Student: The target is a DUF6876 domain-containing protein from Rhodospirillales: MPDTQRASADELRATIEQALAQHSGSLERFRHWAKRIIYTPGVADMAEICCAYWLIDLVASHQVNPSVRAEEFQVWTLTVAADRTALAVGDDGNGHGVARQVIEFTDFPLNEIKLYLDQGTLMLPGEY

The starting design is a 64-residue minibinder: SLEEIIEKIKRIAEEEGFSVDVYVSDEGERALIIIYRDDVYQLVILIFKQGGRYYLLFIPVNKN

Predicted starting complex, target first:
């Protein structure tokens, strides 16, 4: 039943995207357990809904690299391929890449997500 | 187990002359390992669990 399975996955993605789009900004912040970054309720909601706290960890991990940390504004894009491999790319918001991470397997439910890291705070684009 | 994976990484790194800092998440299933020497970061390893399996992400650190 490929058409039924595809339609179900498309409905799930649309539901997730709609839920995340409700975040428009807040004052609450959470500290990451490895210290490097803080994040918003929208990012926490994304991580909970998508079972993807590892994506927050991934962004935090790259901040250990001084050349990455030096960029005060970063756009992190996760792209998931049909074979369940993924690529995370951090850039400076002007198309200049500062980090990339290959992921050999993920069950992340979206085909793509963008996160903004602004002065050490990770947020959804709608929260920027 | 996560502790066994961390211990193995620490042993290998220390045998090669590196220092190791370890952070573990509150629920004990995710870890960040920072490997360095002479106060210069060399490698970061992120360990997390998906579908009952542990995955390691290796994040190289620029030396320049």
């Amino acid at each position: 039943m490929p058409d039924t399975q595809r339609a179900s996955a498309d409905e799930l993605r649309a539901t997730i995207e709609q839920a995340l789009a409700q975040h428009s900004g807040s004052l609450e912040r959470f500290r990451h357990w490895a210290k490097r970054i803080i994040y918003t309720p929208g990012v926490a909601d994304m991580a909970e809904i998508c079972c993807a706290y590892w994506l927050i960890d991934l962004v935090a991990s790259h901040q250990v690299n001084p050349s990455v940390r030096a960029e005060e504004f970063q756009v992190w894009t996760l792209t998931v391929a049909a074979d369940r491999t993924a690529l995370a790319v951090g850039d400076d918001g002007n198309g200049h890449g500062v980090a990339r991470q290959v992921i050999e397997f993920t069950d992340f439910p979206l085909n793509e997500i963008k996160l903004y890291l602004d002065q050490g705070t990770l947020m959804l684009p709608g929260e920027y | 187990s996560l502790e066994e994976i961390i211990e193995k990484i620490k042993r290998i790194a220390e045998e090669e002359g590196f220092s190791v800092d370890v952070y573990v998440s509150d629920e004990g299933e995710r870890a960040l390992i920072i490997i360095y020497r002479d106060d210069v970061y060399q490698l970061v390893i992120l360990i997390f669990k998906q579908g009952g399996r542990y995955y390691l992400l290796f994040i190289p650190v620029n030396k320049n």

How does it sit?

Tutor: All structures and outcomes here come from computational predictions, not measurements. The binder lays a four-stranded sheet against the target. Its Y23, S25, R30 and L32 gather around target W33, and R30 forms a salt bridge with target D57. Binder L46 rests on target D57 and L58, and F48 on target W54. Binder I34, Y41 and V44 cover target V64, while Q50 hydrogen-bonds to target T106 and the backbone of F105.

Student: What happens with I34->E and Q42->E?

Tutor: I34 lies against target V64, and Q42 has no steady contact. The mutant ranks lower than the start. E34 forms a salt bridge with target R36 but leaves V64, and packing around target W33 and A34 thins. The charge pair probably fails to repay the lost hydrophobic contact, though E42 may contribute.

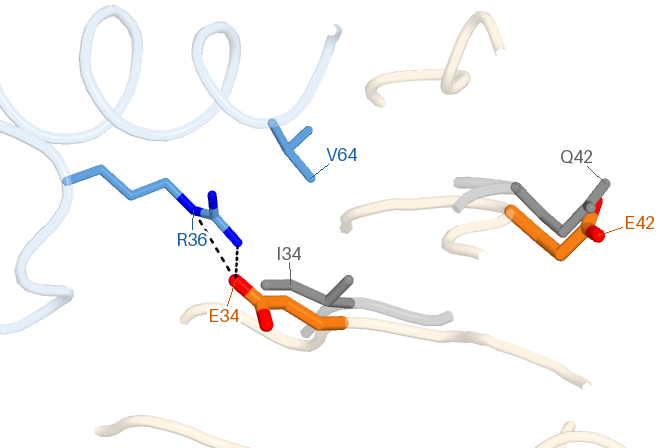
I34->E and Q42->E with target R36 and V64, showing old side chains in gray, new ones in orange and target residues in blue. Throughout, dashed lines are the polar contacts of just the one model drawn; the discussion ignores those that don't recur across predictions.

Student: And A31->I with V44->A?

Tutor: A31 grazes target W33, and V44 sits on target V64. This ranks about level, so the start remains the current lead. I31 still only grazes, and A44 scarcely reaches V64. New contacts elsewhere, including binder Y41 on target N65, may compensate.

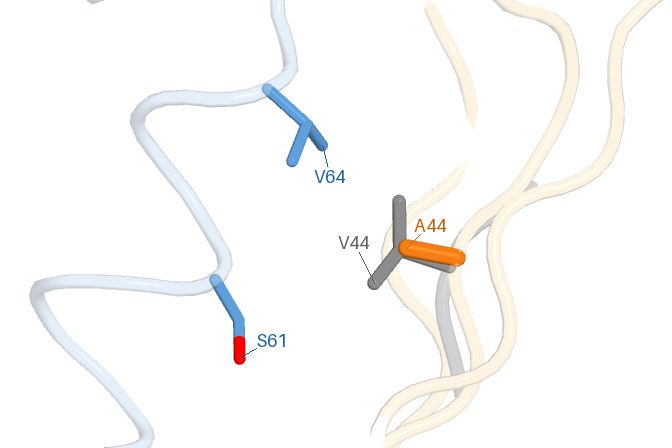
V44->A beside target S61 and V64.

Student: What about V24->I, I45->V and K63->Q?

Tutor: V24 brushes target W33, and the other two have no lasting contact. The mutant ranks higher and becomes the current lead. I24 still brushes W33, and Q63 lightly touches target P66. These contacts do not explain the gain.

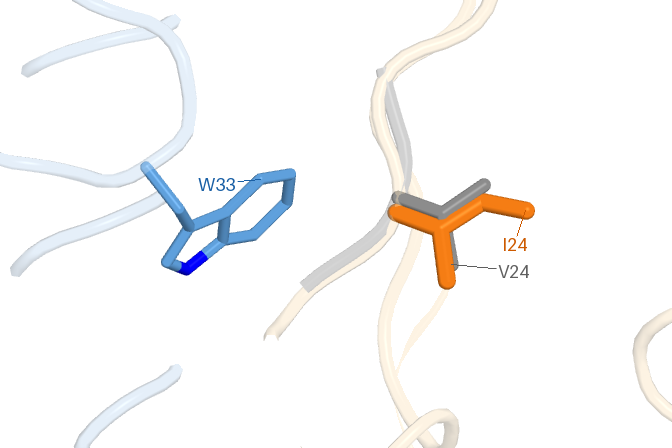
V24->I near target W33.

Student: How do R30->W and L57->Y fare?

Tutor: R30 touches target W33 and Y53 and pairs with D57, while binder L57 lies on target L58 and Q101. The mutant is predicted to bind far worse and has no reliable placement. Losing the salt bridge or crowding in larger rings could be responsible.

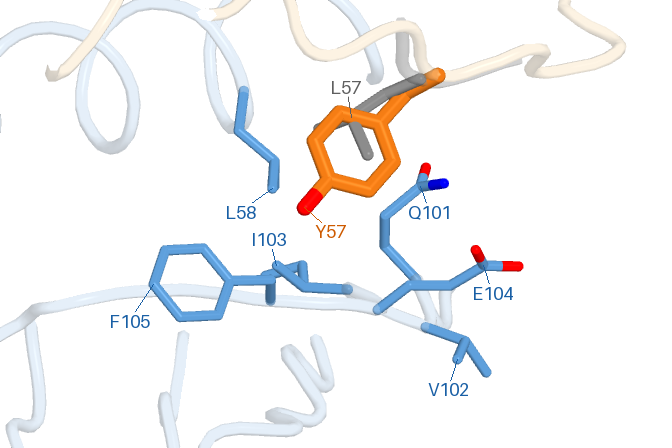
L57->Y, overlaid on the earlier pose, with target L58 and Q101 through F105.

Student: What does D26->P do?

Tutor: D26 sits in a loop without steady target contact. The mutant is superior by the score and is carried forward. P26 now rests against target W33. Proline's ring suits an aromatic face, and it may also stiffen the loop.

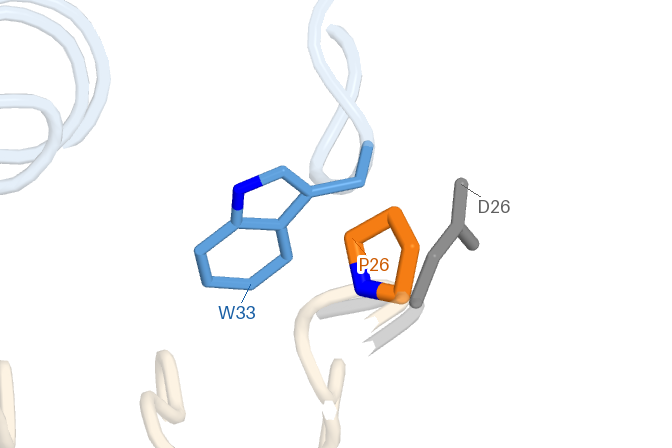
D26->P beside target W33.

Student: And R30->K with N62->R?

Tutor: R30 contacts target W33, Y53 and D57, while N62 skims target N65 and P66. This ranks far lower. K30 keeps the salt bridge but loses Y53, R62 skims only N65, and binder L46 leaves target L58. Charge alone may not replace arginine's broad, flat end, although the two changes cannot be separated.

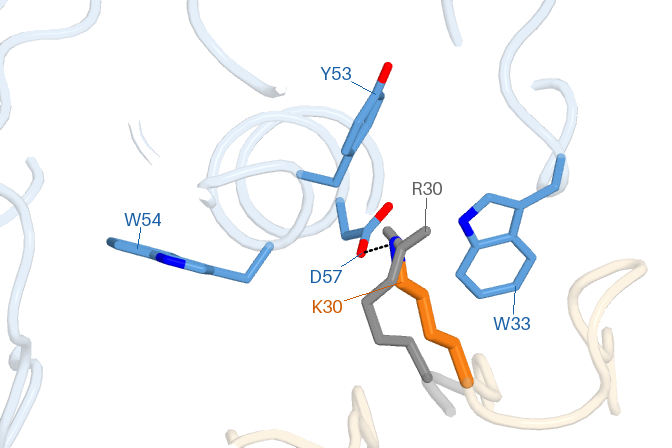
R30->K among target W33, Y53, W54 and D57.

Student: What comes of V44->S and F58->Y?

Tutor: In the current lead, V44 meets target S61 and V64, and F58 just reaches target Q101. The mutant is inferior by the score. Binder Y58 makes a backbone hydrogen bond to Q101, but S44 hardly touches its partners. Since alanine is tolerated in an earlier mutant, serine's polarity may matter more than its size.

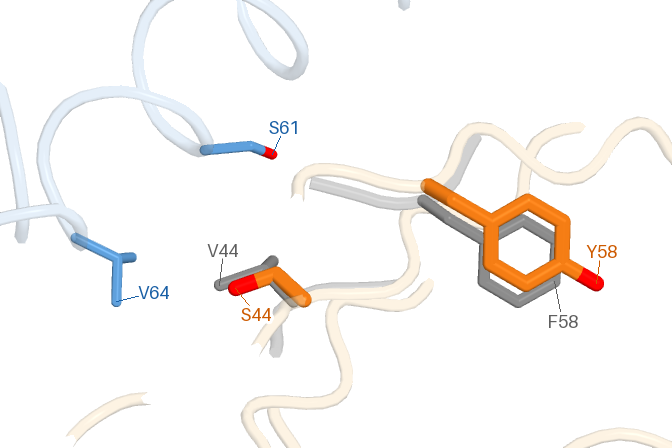
V44->S and F58->Y, with target S61 and V64.

Student: How about Y23->V and I24->F?

Tutor: Y23 covers target W33 and A34, while I24 grazes W33. The mutant ranks lower. V23 holds only W33, F24 adds no packing, and binder I34 loses target V64. The smaller valine plausibly covers this target loop less well, though F24 may share the cost.

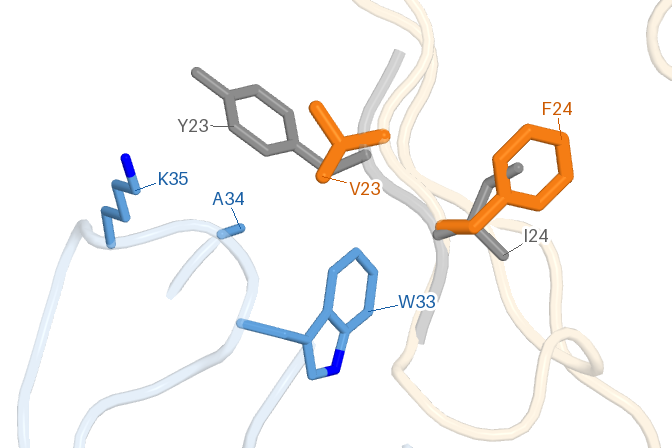
Y23->V and I24->F by target W33, A34 and K35.

Student: What about A31->V, L46->F and Q50->Y?

Tutor: A31 brushes target W33, L46 lies on target D57 and L58, and Q50 hydrogen-bonds to target F105 and T106. Predicted binding is far worse. F46 touches target W54 and D57, while binder F48 loses W54. Y50 lies against target F105 and D107 without glutamine's hydrogen bonds. Both crowding and lost polar pairing are plausible causes.

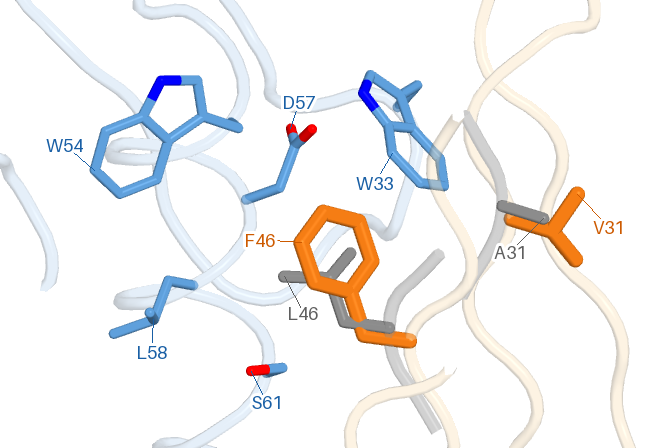
L46->F and A31->V with target W33, W54, D57, L58 and S61.

Student: And V44->G, Q50->D and I59->Y?

Tutor: V44 contacts target S61 and V64, Q50 holds target F105 and T106, and I59 leans on target H62. The mutant ranks far lower, with no dependable pose. Glycine removes packing and may weaken the strand, aspartate shortens the reach, and tyrosine adds bulk. Any of these could matter.

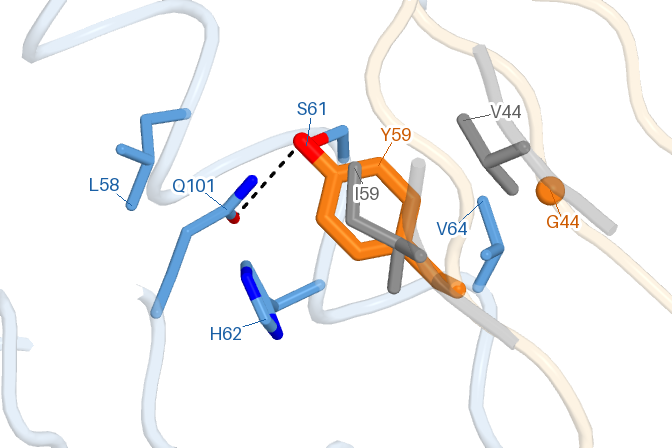
I59->Y and V44->G with target L58, S61, H62, V64 and Q101.

Student: What does P26->I do?

Tutor: P26 rests on target W33. The mutant is predicted to bind worse. I26 makes no steady contact, suggesting that proline's shape counts here beyond mere hydrophobicity.

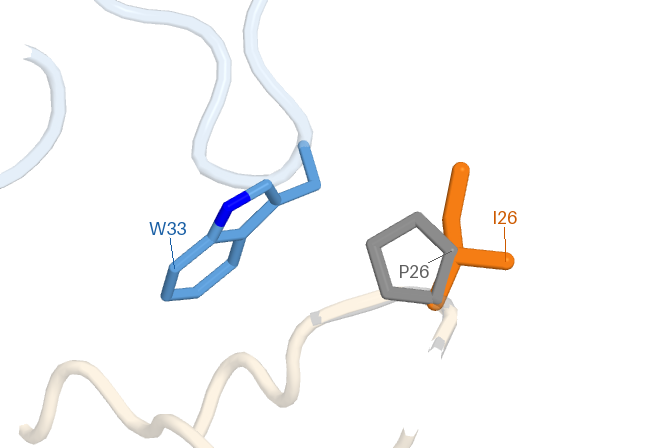
P26->I near target W33.

Student: And Q42->H?

Tutor: Q42 has no regular partner on the target. The ranking is essentially unchanged, and the current lead stays. H42 finds no partner either, as expected for a position outside the interface.

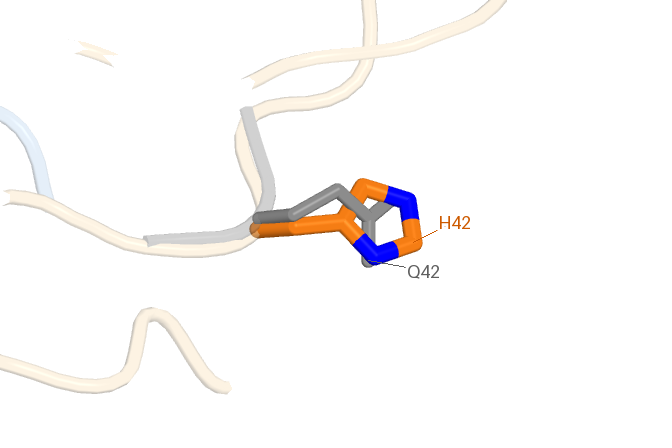
Q42->H, with no target residue close enough to draw.

Student: How does S25->D fare?

Tutor: S25 sits against target W33. The mutant is inferior by the score. D25 keeps that contact, so lost packing is no explanation. Perhaps a charge is costly beside the tryptophan ring, where it is partly shielded from water.

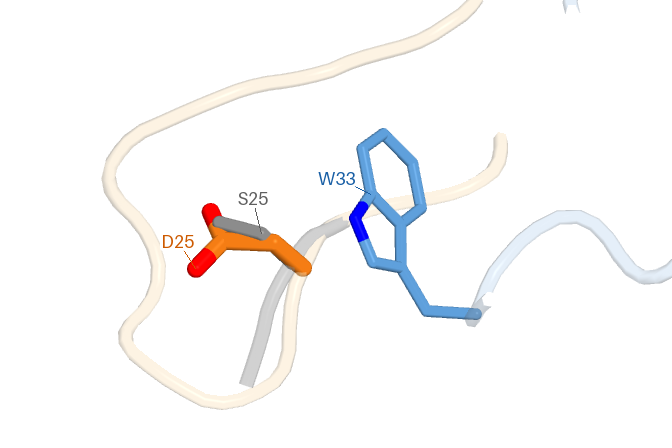
S25->D beside target W33.

Student: What about S25->F, R30->K and I59->Y?

Tutor: S25 touches target W33, R30 meets target W33, Y53 and D57, and I59 touches target H62. This ranks far lower and cannot be placed with confidence. K30 and Y59 each appear in another steep drop, which casts suspicion on both without isolating either.

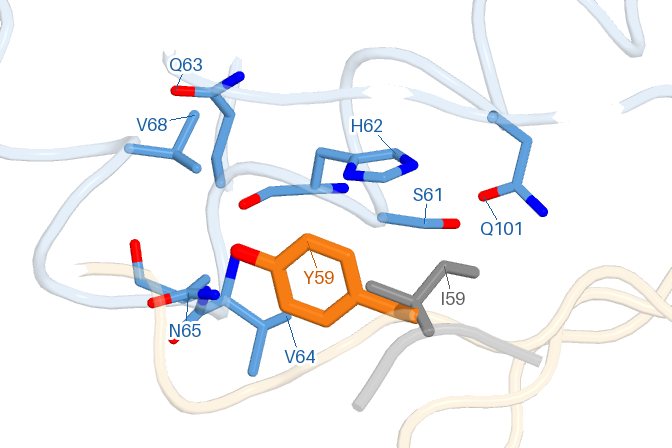
I59->Y, overlaid on the earlier pose, with target S61 through N65, V68 and Q101.

Student: And I24->R, I34->M and Y55->V?

Tutor: I24 skims target W33, I34 contacts target V64, and Y55 lies on target F105. The result is roughly a tie, so the changes are not kept. M34 preserves the hydrophobic contact and R24 still skims. V55 only brushes target I103 and F105, but binder R53 now meets F105 and Q50 gains target W54 and D107, possibly compensating.

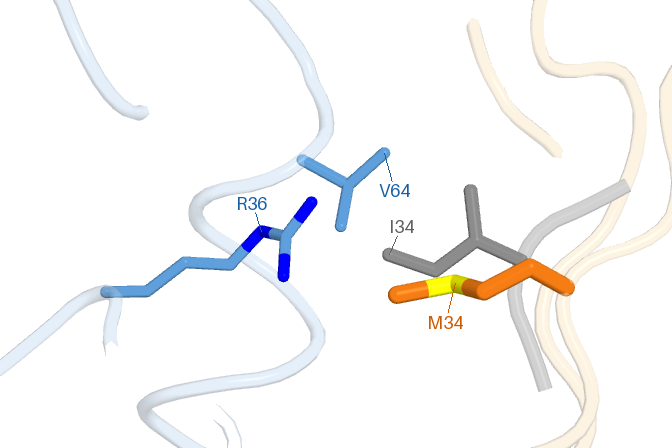
I34->M with target R36 and V64.

Student: What happens with V44->R, L46->I and F48->M?

Tutor: V44 covers target S61 and V64, L46 target D57 and L58, and F48 target W54. The mutant is far inferior by the score, and its placement is uncertain. Reshaping this whole row of the strand, with a long charged side chain at one end, probably spoils the fit against the target helix.

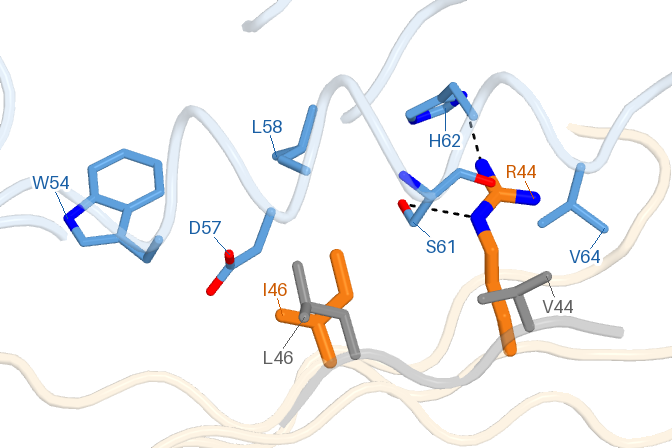
V44->R and L46->I with target W54, D57, L58, S61, H62 and V64.

Student: And N62->S?

Tutor: N62 lightly touches target N65 and P66. The mutant ranks about the same and is not adopted. S62 touches them just as lightly, so this position seems to contribute little.

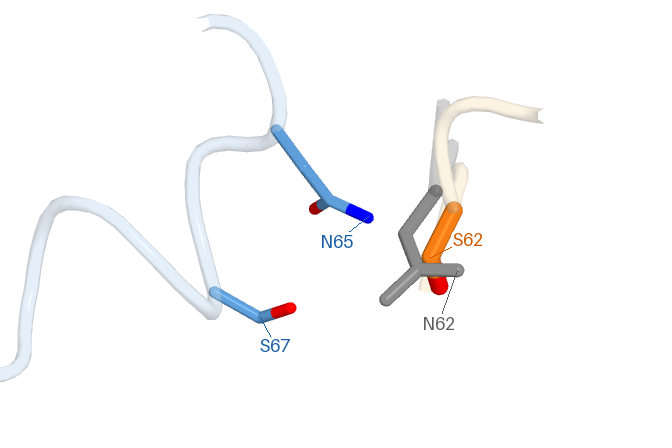
N62->S near target N65 and S67.

Student: How about L46->H and Y55->L?

Tutor: L46 rests on target D57 and L58, and Y55 on target F105. The mutant is predicted to bind better and becomes the current lead. H46 keeps both partners, adds target W54 and hydrogen-bonds to D57. L55 meets target E104, and binder Q50 gains target W54 and a hydrogen bond to the D107 backbone. Histidine offers both a ring and a hydrogen-bond donor, which may suit this mixed patch, though neither change is isolated.

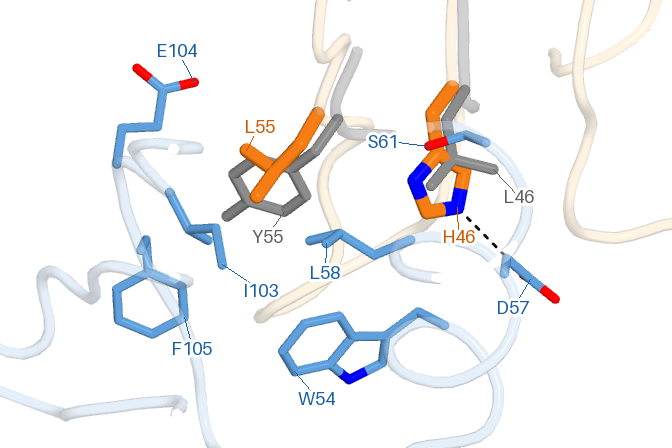
L46->H and Y55->L with target W54, D57, L58, S61 and I103 through F105.

Student: What do Q50->Y and G51->N do?

Tutor: Q50 contacts target W54 and F105 and hydrogen-bonds to T106 and D107, while the backbone of binder G51 also bonds to D107. The mutant ranks far lower. Y50 keeps F105 and bonds to D107 but loses W54 and T106, and N51 has no steady contact. This turn may need glutamine's slender reach, glycine's flexibility, or both.

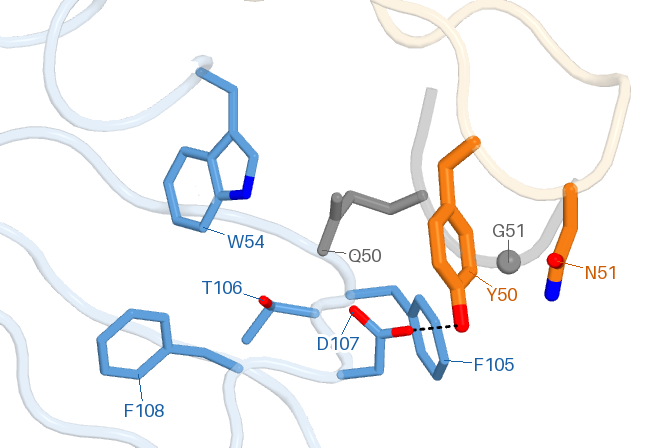
Q50->Y and G51->N with target W54 and F105 through F108.

Student: Which design is best overall?

Tutor: The one carrying V24->I, D26->P, I45->V, L46->H, Y55->L and K63->Q. It ranks far higher than the start and has a confidently predicted interface: SLEEIIEKIKRIAEEEGFSVDVYISPEGERALIIIYRDDVYQLVVHIFKQGGRYLLLFIPVNQN

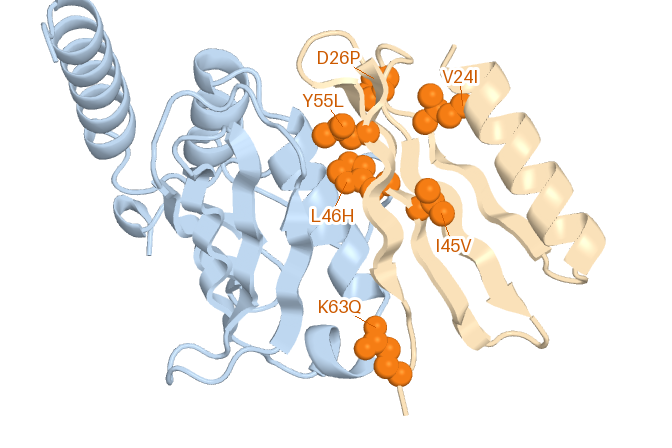
The final complex, with the target pale blue, the binder pale orange and side chains that differ from the start as orange spheres.

Student: So what does this target want from a binder?

Tutor: The predictions favor surrounding target W33 with binder Y23, L32, a small uncharged residue at 25 and proline at 26. The last two have the cleanest evidence, from single changes.

Along the target helix, they favor arginine at binder position 30 and histidine at 46, both engaging target D57, with F48 against target W54. Target V64 appears to prefer nonpolar partners at binder positions 34 and 44. Binder Q50 and G51 supply hydrogen bonds to target T106 and D107, while binder positions 42 and 55 seem more forgiving.

They disfavor aspartate at binder position 25 and isoleucine at 26. With less certainty, since the changes come in groups, they also argue against replacing R30 or Q50, shrinking Y23, putting glutamate at 34, using glycine or a polar residue at 44, and placing phenylalanine at 46 or tyrosine at 57 or 59.